Researcher: The target is a DUF1811 family protein from Thermicanus, or possibly one domain of it, and the binder is an 88-residue minibinder.

Target sequence: MQKRFSQYTKEELKEEANRLKEELTKTRAEGEHSRANVLEKRYYLALSYLKDPGEILPGVTYSILGDGRELMVEWIDGVMAWGYLYGDRSGEKVAFPIGQLAPKRTCRHH

Starting design: MSEEEKLDKVEKLIEELIEILEKSPESKKFAEIIKNLKEILKILKEGEFSFEEKAWVIAISQLPIEVKGENEKIDKIKKEIVKLLPNR

Folding the sequences together gives this model.
């Protein structure tokens, strides 16, 4: 019986995030891209409930994990960080799970 | 617009998105997205929609969806769903 992530203990969330990551890896290897994209978002949402919302600051730009783009954060609503994609002039607000965001000073390999 | 009115509009937008995807020759490509949109739709119709489902709808609406001949319509639907759901 599945329950909402907000109802999980931290240990339950860690276990589910690990399960989702393993399933995501397998699904990518099988070429099931639609399912992989959905699993990836579910994985980042699970991680979001493990993260302290205070780690993501309005006015700061973050790397979006697995995406290659950056998010200029304006506000936090629950587990979602809202803002604008860096370099996007459309003025459209977008949102990403806080568990998908990383500081730009994180070491990156290309 | 009241929260109930926003959710009614989101429900109709999700129904429209599902219809576009299912009628597309590429529908099998988006099978998992369609499945999740239908699950969201069931929750919306049954009145059990919480902040966690709201976050999920926003996340799923921002996944890449490209259907030849329908991209502008799909993009508009996705943007409207995302616009209707935040508190701000």
């Amino acid at each position: 019986m599945q329950k909402r992530f907000s109802q999980y203990t931290k240990e339950e969330l860690k276990e589910e995030a690990n399960r989702l990551k393993e399933e995501l890896t397998k699904t990518r290897a099988e070429g099931e891209h639609s399912r992989a994209n959905v699993l990836e978002k579910r994985y980042y949402l699970a991680l979001s409930y493990l993260k302290d919302p205070g780690e993501i600051l309005p006015g700061v730009t973050y790397s979006i994990l697995g995406d290659g783009r950056e998010l200029m954060v304006e506000w936090i609503d629950g587990v979602m960080a809202w803002g604008y994609l860096y370099g996007d002039r459309s003025g459209e607000k977008v949102a990403f799970p806080i568990g998908q965001l990383a500081p730009k000073r994180t070491c990156r390999h290309h | 617009m009241s929260e109930e009115e926003k959710l009614d509009k989101v429900e109709k937008l999700i129904e429209e998105l599902i219809e576009i995807l299912e009628k597309s020759p590429e529908s099998k490509k988006f099978a998992e997205i369609i499945k999740n949109l239908k699950e969201i739709l069931k929750i919306l119709k049954e009145g059990e929609f919480s902040f966690e489902e709201k976050a999920w709808v926003i996340a799923i609406s921002q996944l890449p969806i490209e259907v030849k001949g329908e991209n502008e319509k799909i993009d508009k639907i996705k943007k409207e769903i995302v616009k209707l759901l935040p508190n701000r």

How does the binder sit?

Modeller: All structures and binding effects here are predicted by computation, not measured. Binder helix 3 runs across the site: E52 and E53 meet target R4, W56 lies against target V38, K41, R42 and L45, and I58 rests on target M80 and W82. Binder helix 2 adjoins target R35, V38 and R42, while helix 4 and the tail reach target W75, W82 and E92. This design is the baseline until a mutant improves on it.

Researcher: What does K54→L do, in binder helix 3?

Modeller: Predicted binding is much weaker. Neither side chain holds a steady contact with the target, but the backbone hydrogen bond from binder E48 to target R4 disappears. Target D77 is nearby, so losing a positive charge may matter, though the contacts do not establish that.

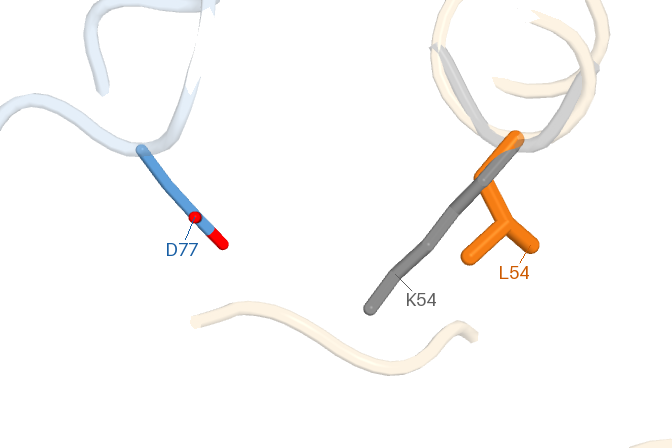
Binder K54→L near target D77, with the old side chain gray, the new one orange and target residues blue. Each close-up shows one of several predicted models, with close polar atoms joined by dashes; some don't hold up in repeat predictions, and the text doesn't count them.

Researcher: And A55→I/L63→A, in helix 3 and the following loop?

Modeller: This mutant is predicted to bind far worse. Isoleucine keeps alanine's contact with target M80 and adds L45, but A63 only grazes target N37 and K41, where leucine lay against both and V38. Binder P64 picks up N37, while binder E48 loses its bond to target R4 and E52 leaves target Y49. Crowding at 55 or a hollow at 63 could be responsible.

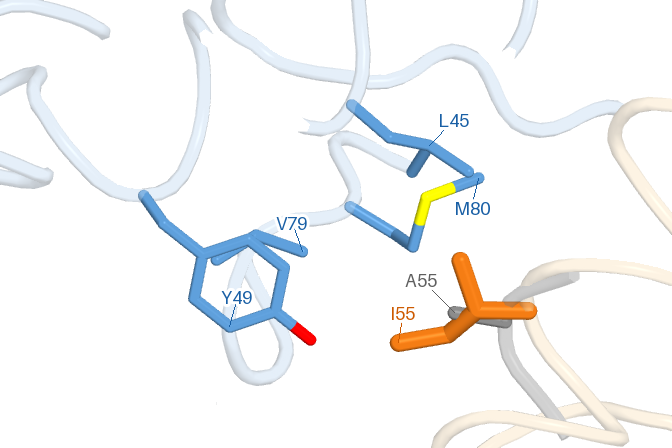
Binder A55→I with target L45, Y49, V79 and M80.

Researcher: What about E32→S/N87→R, in helix 2 and the tail?

Modeller: Predicted binding is about the same. The shorter serine stays against target R35 but gives up V38. Arginine brushes target W75 and D77, where asparagine brushed only D77. The baseline stays.

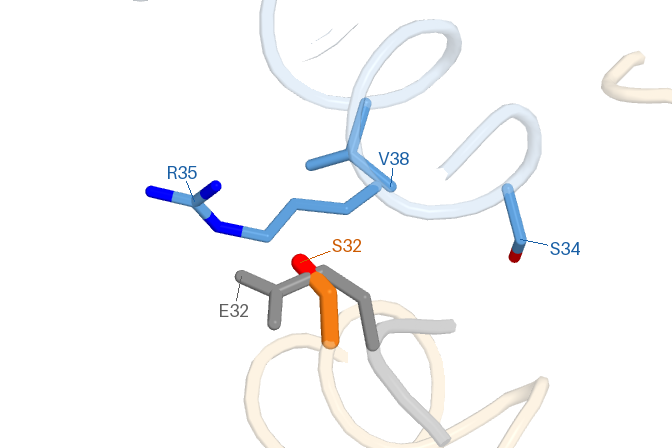
Binder E32→S with target S34, R35 and V38.

Researcher: How does F30→Y fare, in helix 2?

Modeller: It is expected to enhance affinity. Phenylalanine hardly reaches target S34, whereas tyrosine settles against it. The added hydroxyl plausibly suits this polar spot, although no hydrogen bond is evident. Y30 joins the baseline.

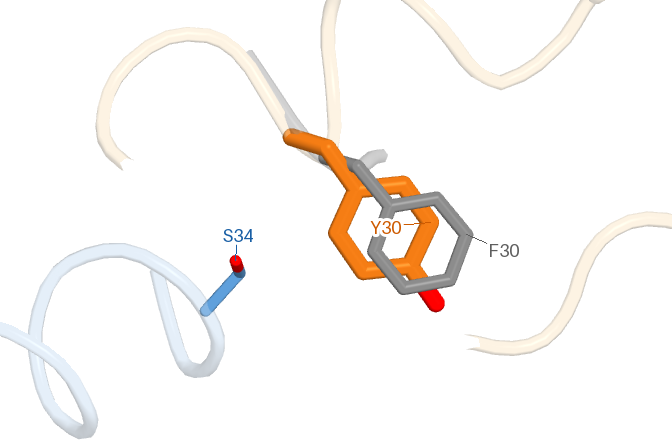
Binder F30→Y beside target S34.

Researcher: What happens with E53→L/L63→E?

Modeller: Predicted binding is far weaker, and the mutant cannot be placed reliably on the target. In the baseline, E53 forms a salt bridge with target R4, and L63 covers target N37, V38 and K41. The pair removes that charge pairing and puts a charge beside a valine, so either could be costly.

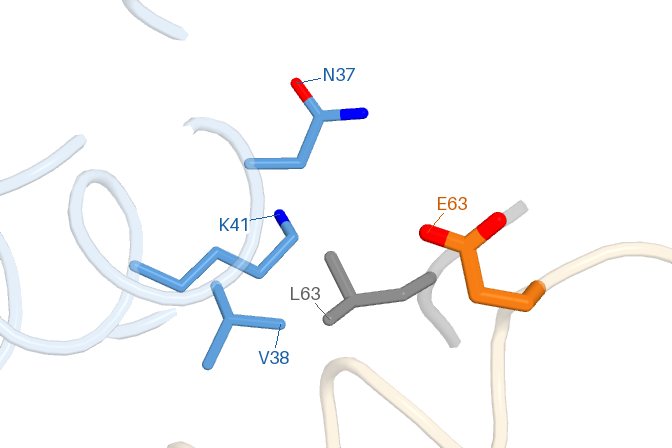
Binder L63→E with target N37, V38 and K41.

Researcher: And I33→T, in helix 2?

Modeller: The substitution is expected to reduce affinity. Isoleucine lightly touches target S34 and V38, and threonine retains only the faint V38 contact. A smaller, more polar side chain may support this edge less well.

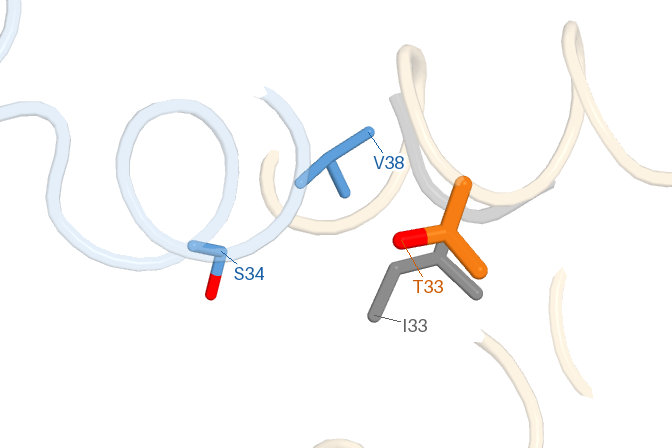
Binder I33→T with target S34 and V38.

Researcher: What of S50→Y, in the loop before helix 3?

Modeller: It is predicted to bind worse. Serine hydrogen-bonds to target R4, while tyrosine simply leans on it. The ring apparently does not make up for a small, well-placed hydroxyl.

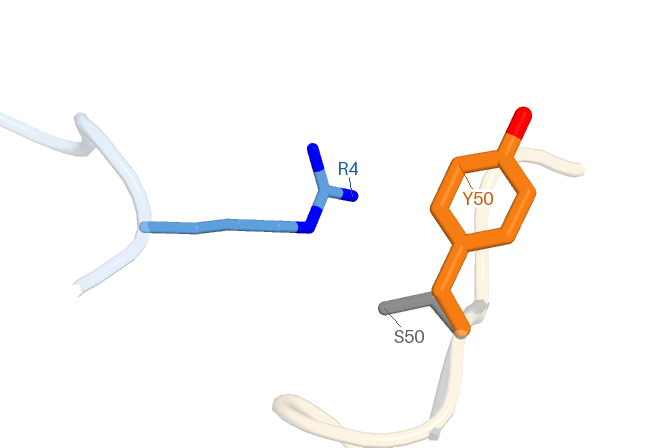
Binder S50→Y beside target R4.

Researcher: How about I58→R, in helix 3?

Modeller: Predicted binding is much weaker, with no dependable bound arrangement. Isoleucine sits on target M80 and W82, a hydrophobic surface that probably accommodates a long, charged side chain poorly.

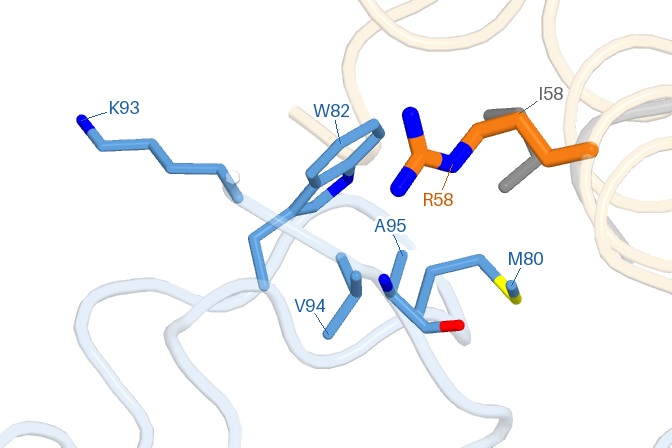
Binder I58→R laid onto the earlier design's pose, with target M80, W82, K93, V94 and A95.

Researcher: What does E52→W do, in the same helix?

Modeller: This mutant is predicted to bind worse. Tryptophan preserves glutamate's packing against target R4, F5 and Y49, but loses the hydrogen bonds to the backbone of F5 and S6 and to the S6 side chain. Exposed backbone NH groups at the start of a helix suit a carboxylate, which likely explains the difference.

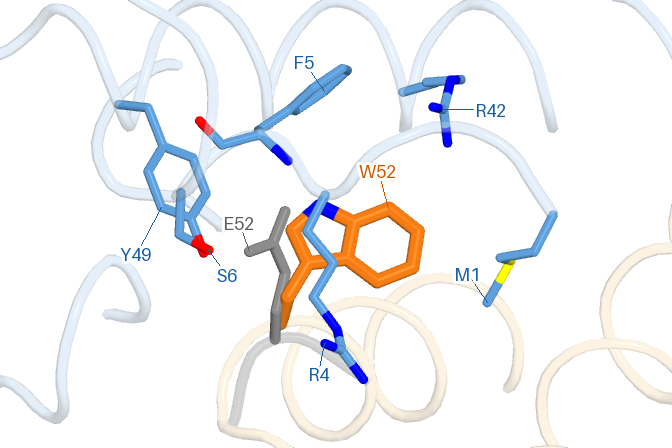
Binder E52→W with target M1, R4, F5, S6, R42 and Y49.

Researcher: And A59→E, further along that helix?

Modeller: It is expected to reduce affinity sharply, and how the mutant would sit is uncertain. Alanine fits against target K41. Glutamate could in principle pair with that lysine, but there may be too little room for a larger, charged group.

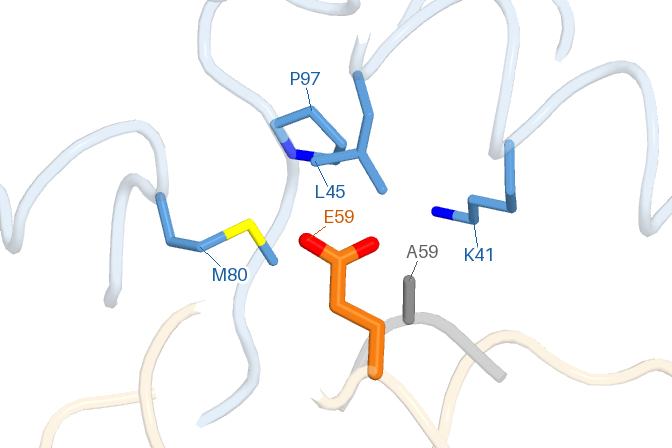
Binder A59→E laid onto the earlier design's pose, with target K41, L45, M80 and P97.

Researcher: What about I43→K/F51→Q, in helices 2 and 3?

Modeller: Predicted binding is stronger. Glutamine trades phenylalanine's packing on target D77, G78 and V79 for a hydrogen bond to D77. Isoleucine had no steady target contact, and lysine brings a positive charge near target R4, which would normally repel. The hydrogen bond may help, but neither substitution can be credited separately. Both enter the baseline.

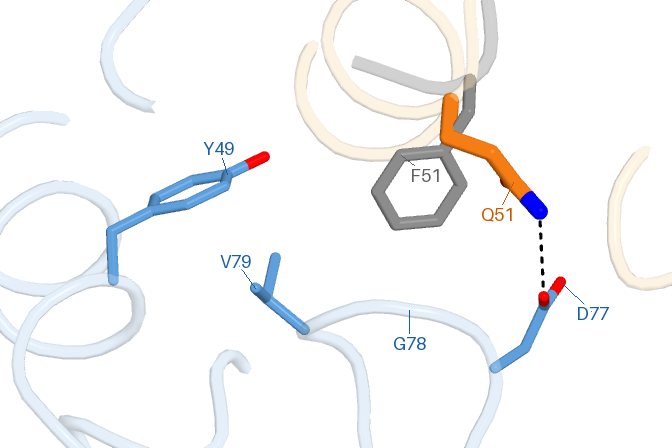
Binder F51→Q with target Y49, D77, G78 and V79.

Researcher: How does K73→R fare, in helix 4?

Modeller: It is expected to leave affinity essentially unchanged. The positive charge is preserved, and neither residue engages the target steadily. K73 stays.

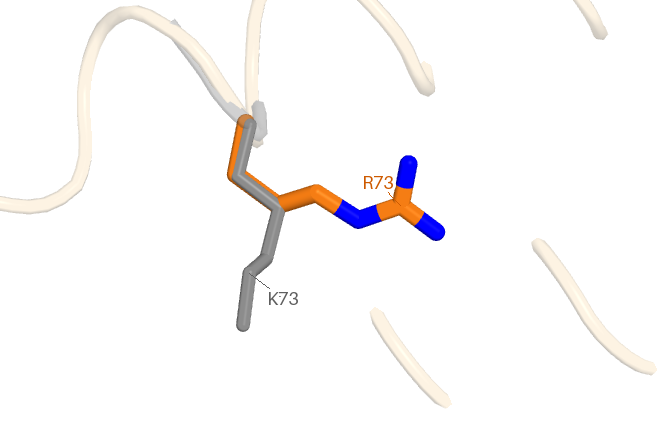
Binder K73→R, with no target residue close enough to draw.

Researcher: And I33→L?

Modeller: This mutant is predicted to bind about as well as the baseline. Leucine lies more firmly on target V38 than isoleucine did, but binder A59 loses target K41 and binder I60 loses V38. These shifts may cancel. Given the threonine result, a sizeable hydrophobic residue seems to suit this position, and I33 stays.

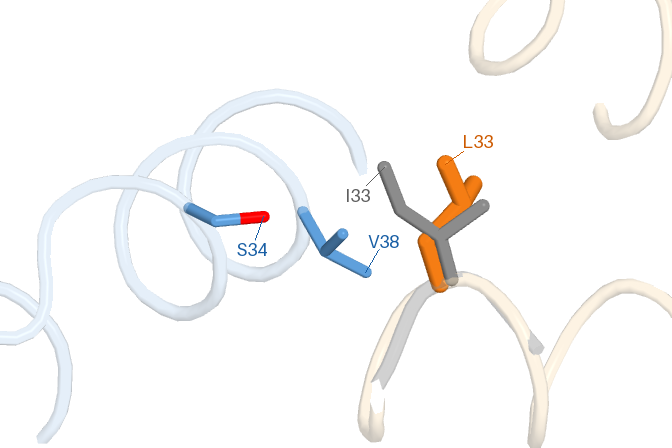
Binder I33→L with target S34 and V38.

Researcher: What happens with Y30→K/E32→D?

Modeller: Predicted binding is far weaker. Lysine only skims target S34, where tyrosine rested. Aspartate stays on target R35 and forms a salt bridge with it, but loses V38, and binder A59 comes away from target K41. Since the earlier mutant carrying S32 tolerated losing V38, the missing ring is a plausible cause, though this pair does not isolate it.

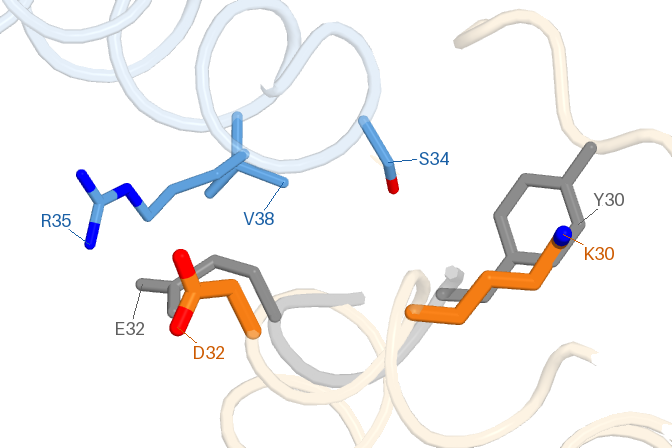
Binder Y30→K/E32→D with target S34, R35 and V38.

Researcher: What does E32→Q do?

Modeller: Predicted binding hardly changes. Glutamine has glutamate's reach and lies against the same target residues, R35 and V38, so the negative charge appears dispensable. The baseline keeps E32.

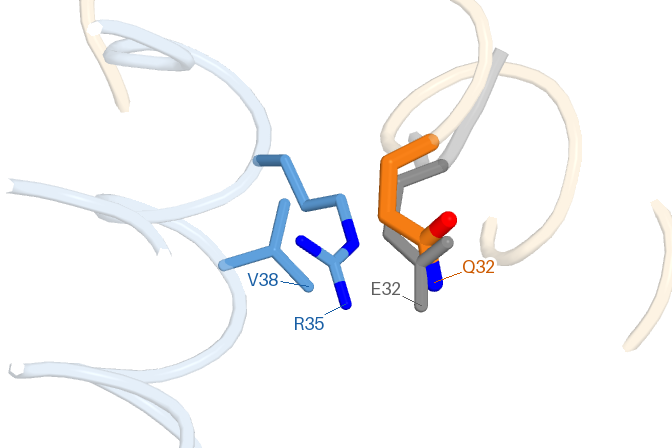
Binder E32→Q with target R35 and V38.

Researcher: And P86→N, in the tail?

Modeller: It is predicted to bind better. Proline touches target W82, while asparagine lies against both W82 and W75. Removing proline's backbone constraint may let the tail settle across these aromatic rings. N86 is carried forward.

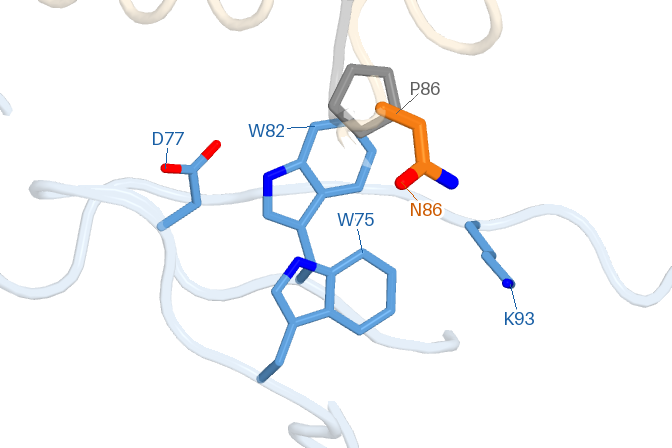
Binder P86→N with target W75, D77, W82 and K93.

Researcher: How about I58→V?

Modeller: It is expected to have little effect on affinity. The shorter valine loses target M80 but keeps W82. Alongside the arginine result, this suggests that hydrophobic character matters more here than exact size. I58 stays.

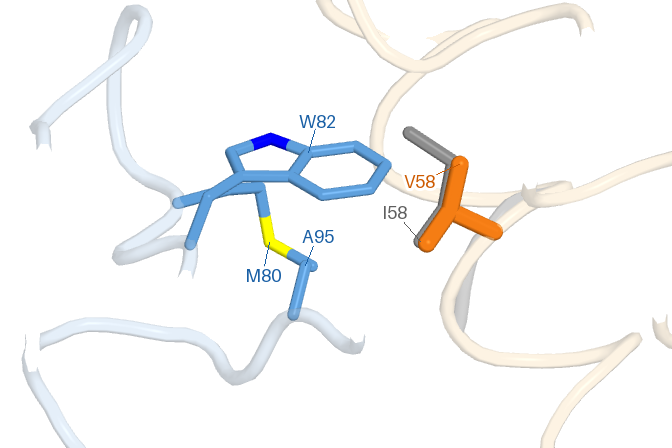
Binder I58→V with target M80, W82 and A95.

Researcher: And Q51→M?

Modeller: Predicted binding is about level with the baseline. Methionine rests against target D77 in place of glutamine's hydrogen bond. That bond therefore seems replaceable, and is an uncertain explanation for the earlier gain from I43→K/F51→Q. Q51 is kept.

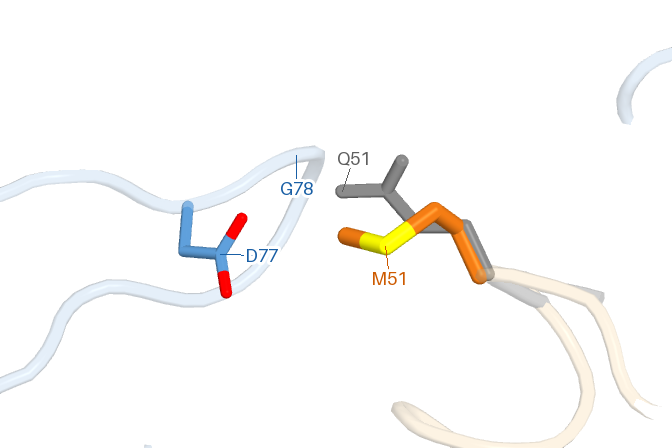
Binder Q51→M with target D77 and G78.

Researcher: Which design comes out best overall?

Modeller: The one carrying F30→Y/I43→K/F51→Q/P86→N, which is predicted to bind far better than the start, with a confidently modelled interface. In it, binder K54 forms a salt bridge with target D77, binder N87 hydrogen-bonds to D77, and binder E32 pairs with target R35.

Final design: MSEEEKLDKVEKLIEELIEILEKSPESKKYAEIIKNLKEILKKLKEGEFSQEEKAWVIAISQLPIEVKGENEKIDKIKKEIVKLLNNR

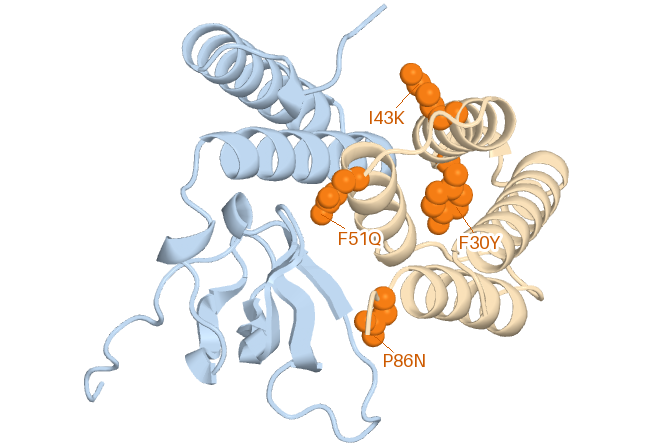
The whole final complex, with the target pale blue, the binder pale orange and side chains that differ from the start as orange spheres.

Researcher: So what does this target want from a binder?

Modeller: The predictions favor polar partners around target R4, F5 and S6: serine at binder position 50, glutamate at 52 and probably glutamate at 53. Large aromatics at 50 or 52 keep contact but sacrifice hydrogen bonds.

Across target V38, K41, M80 and W82, they favor a close hydrophobic fit, with isoleucine or valine at binder 58, alanine at 59 and a sizeable hydrophobic residue at 33. Binder A55 and L63 are worth keeping, although they change only in paired substitutions. W56 is central but never varied.

Near target D77, the predictions favor lysine at binder 54 and accept glutamine or methionine at 51. At the edges, they prefer binder Y30 against target S34 and binder N86 against target W75 and W82, while position 32 takes glutamate or glutamine equally. They particularly disfavor arginine at 58, glutamate at 59 and leucine at 54.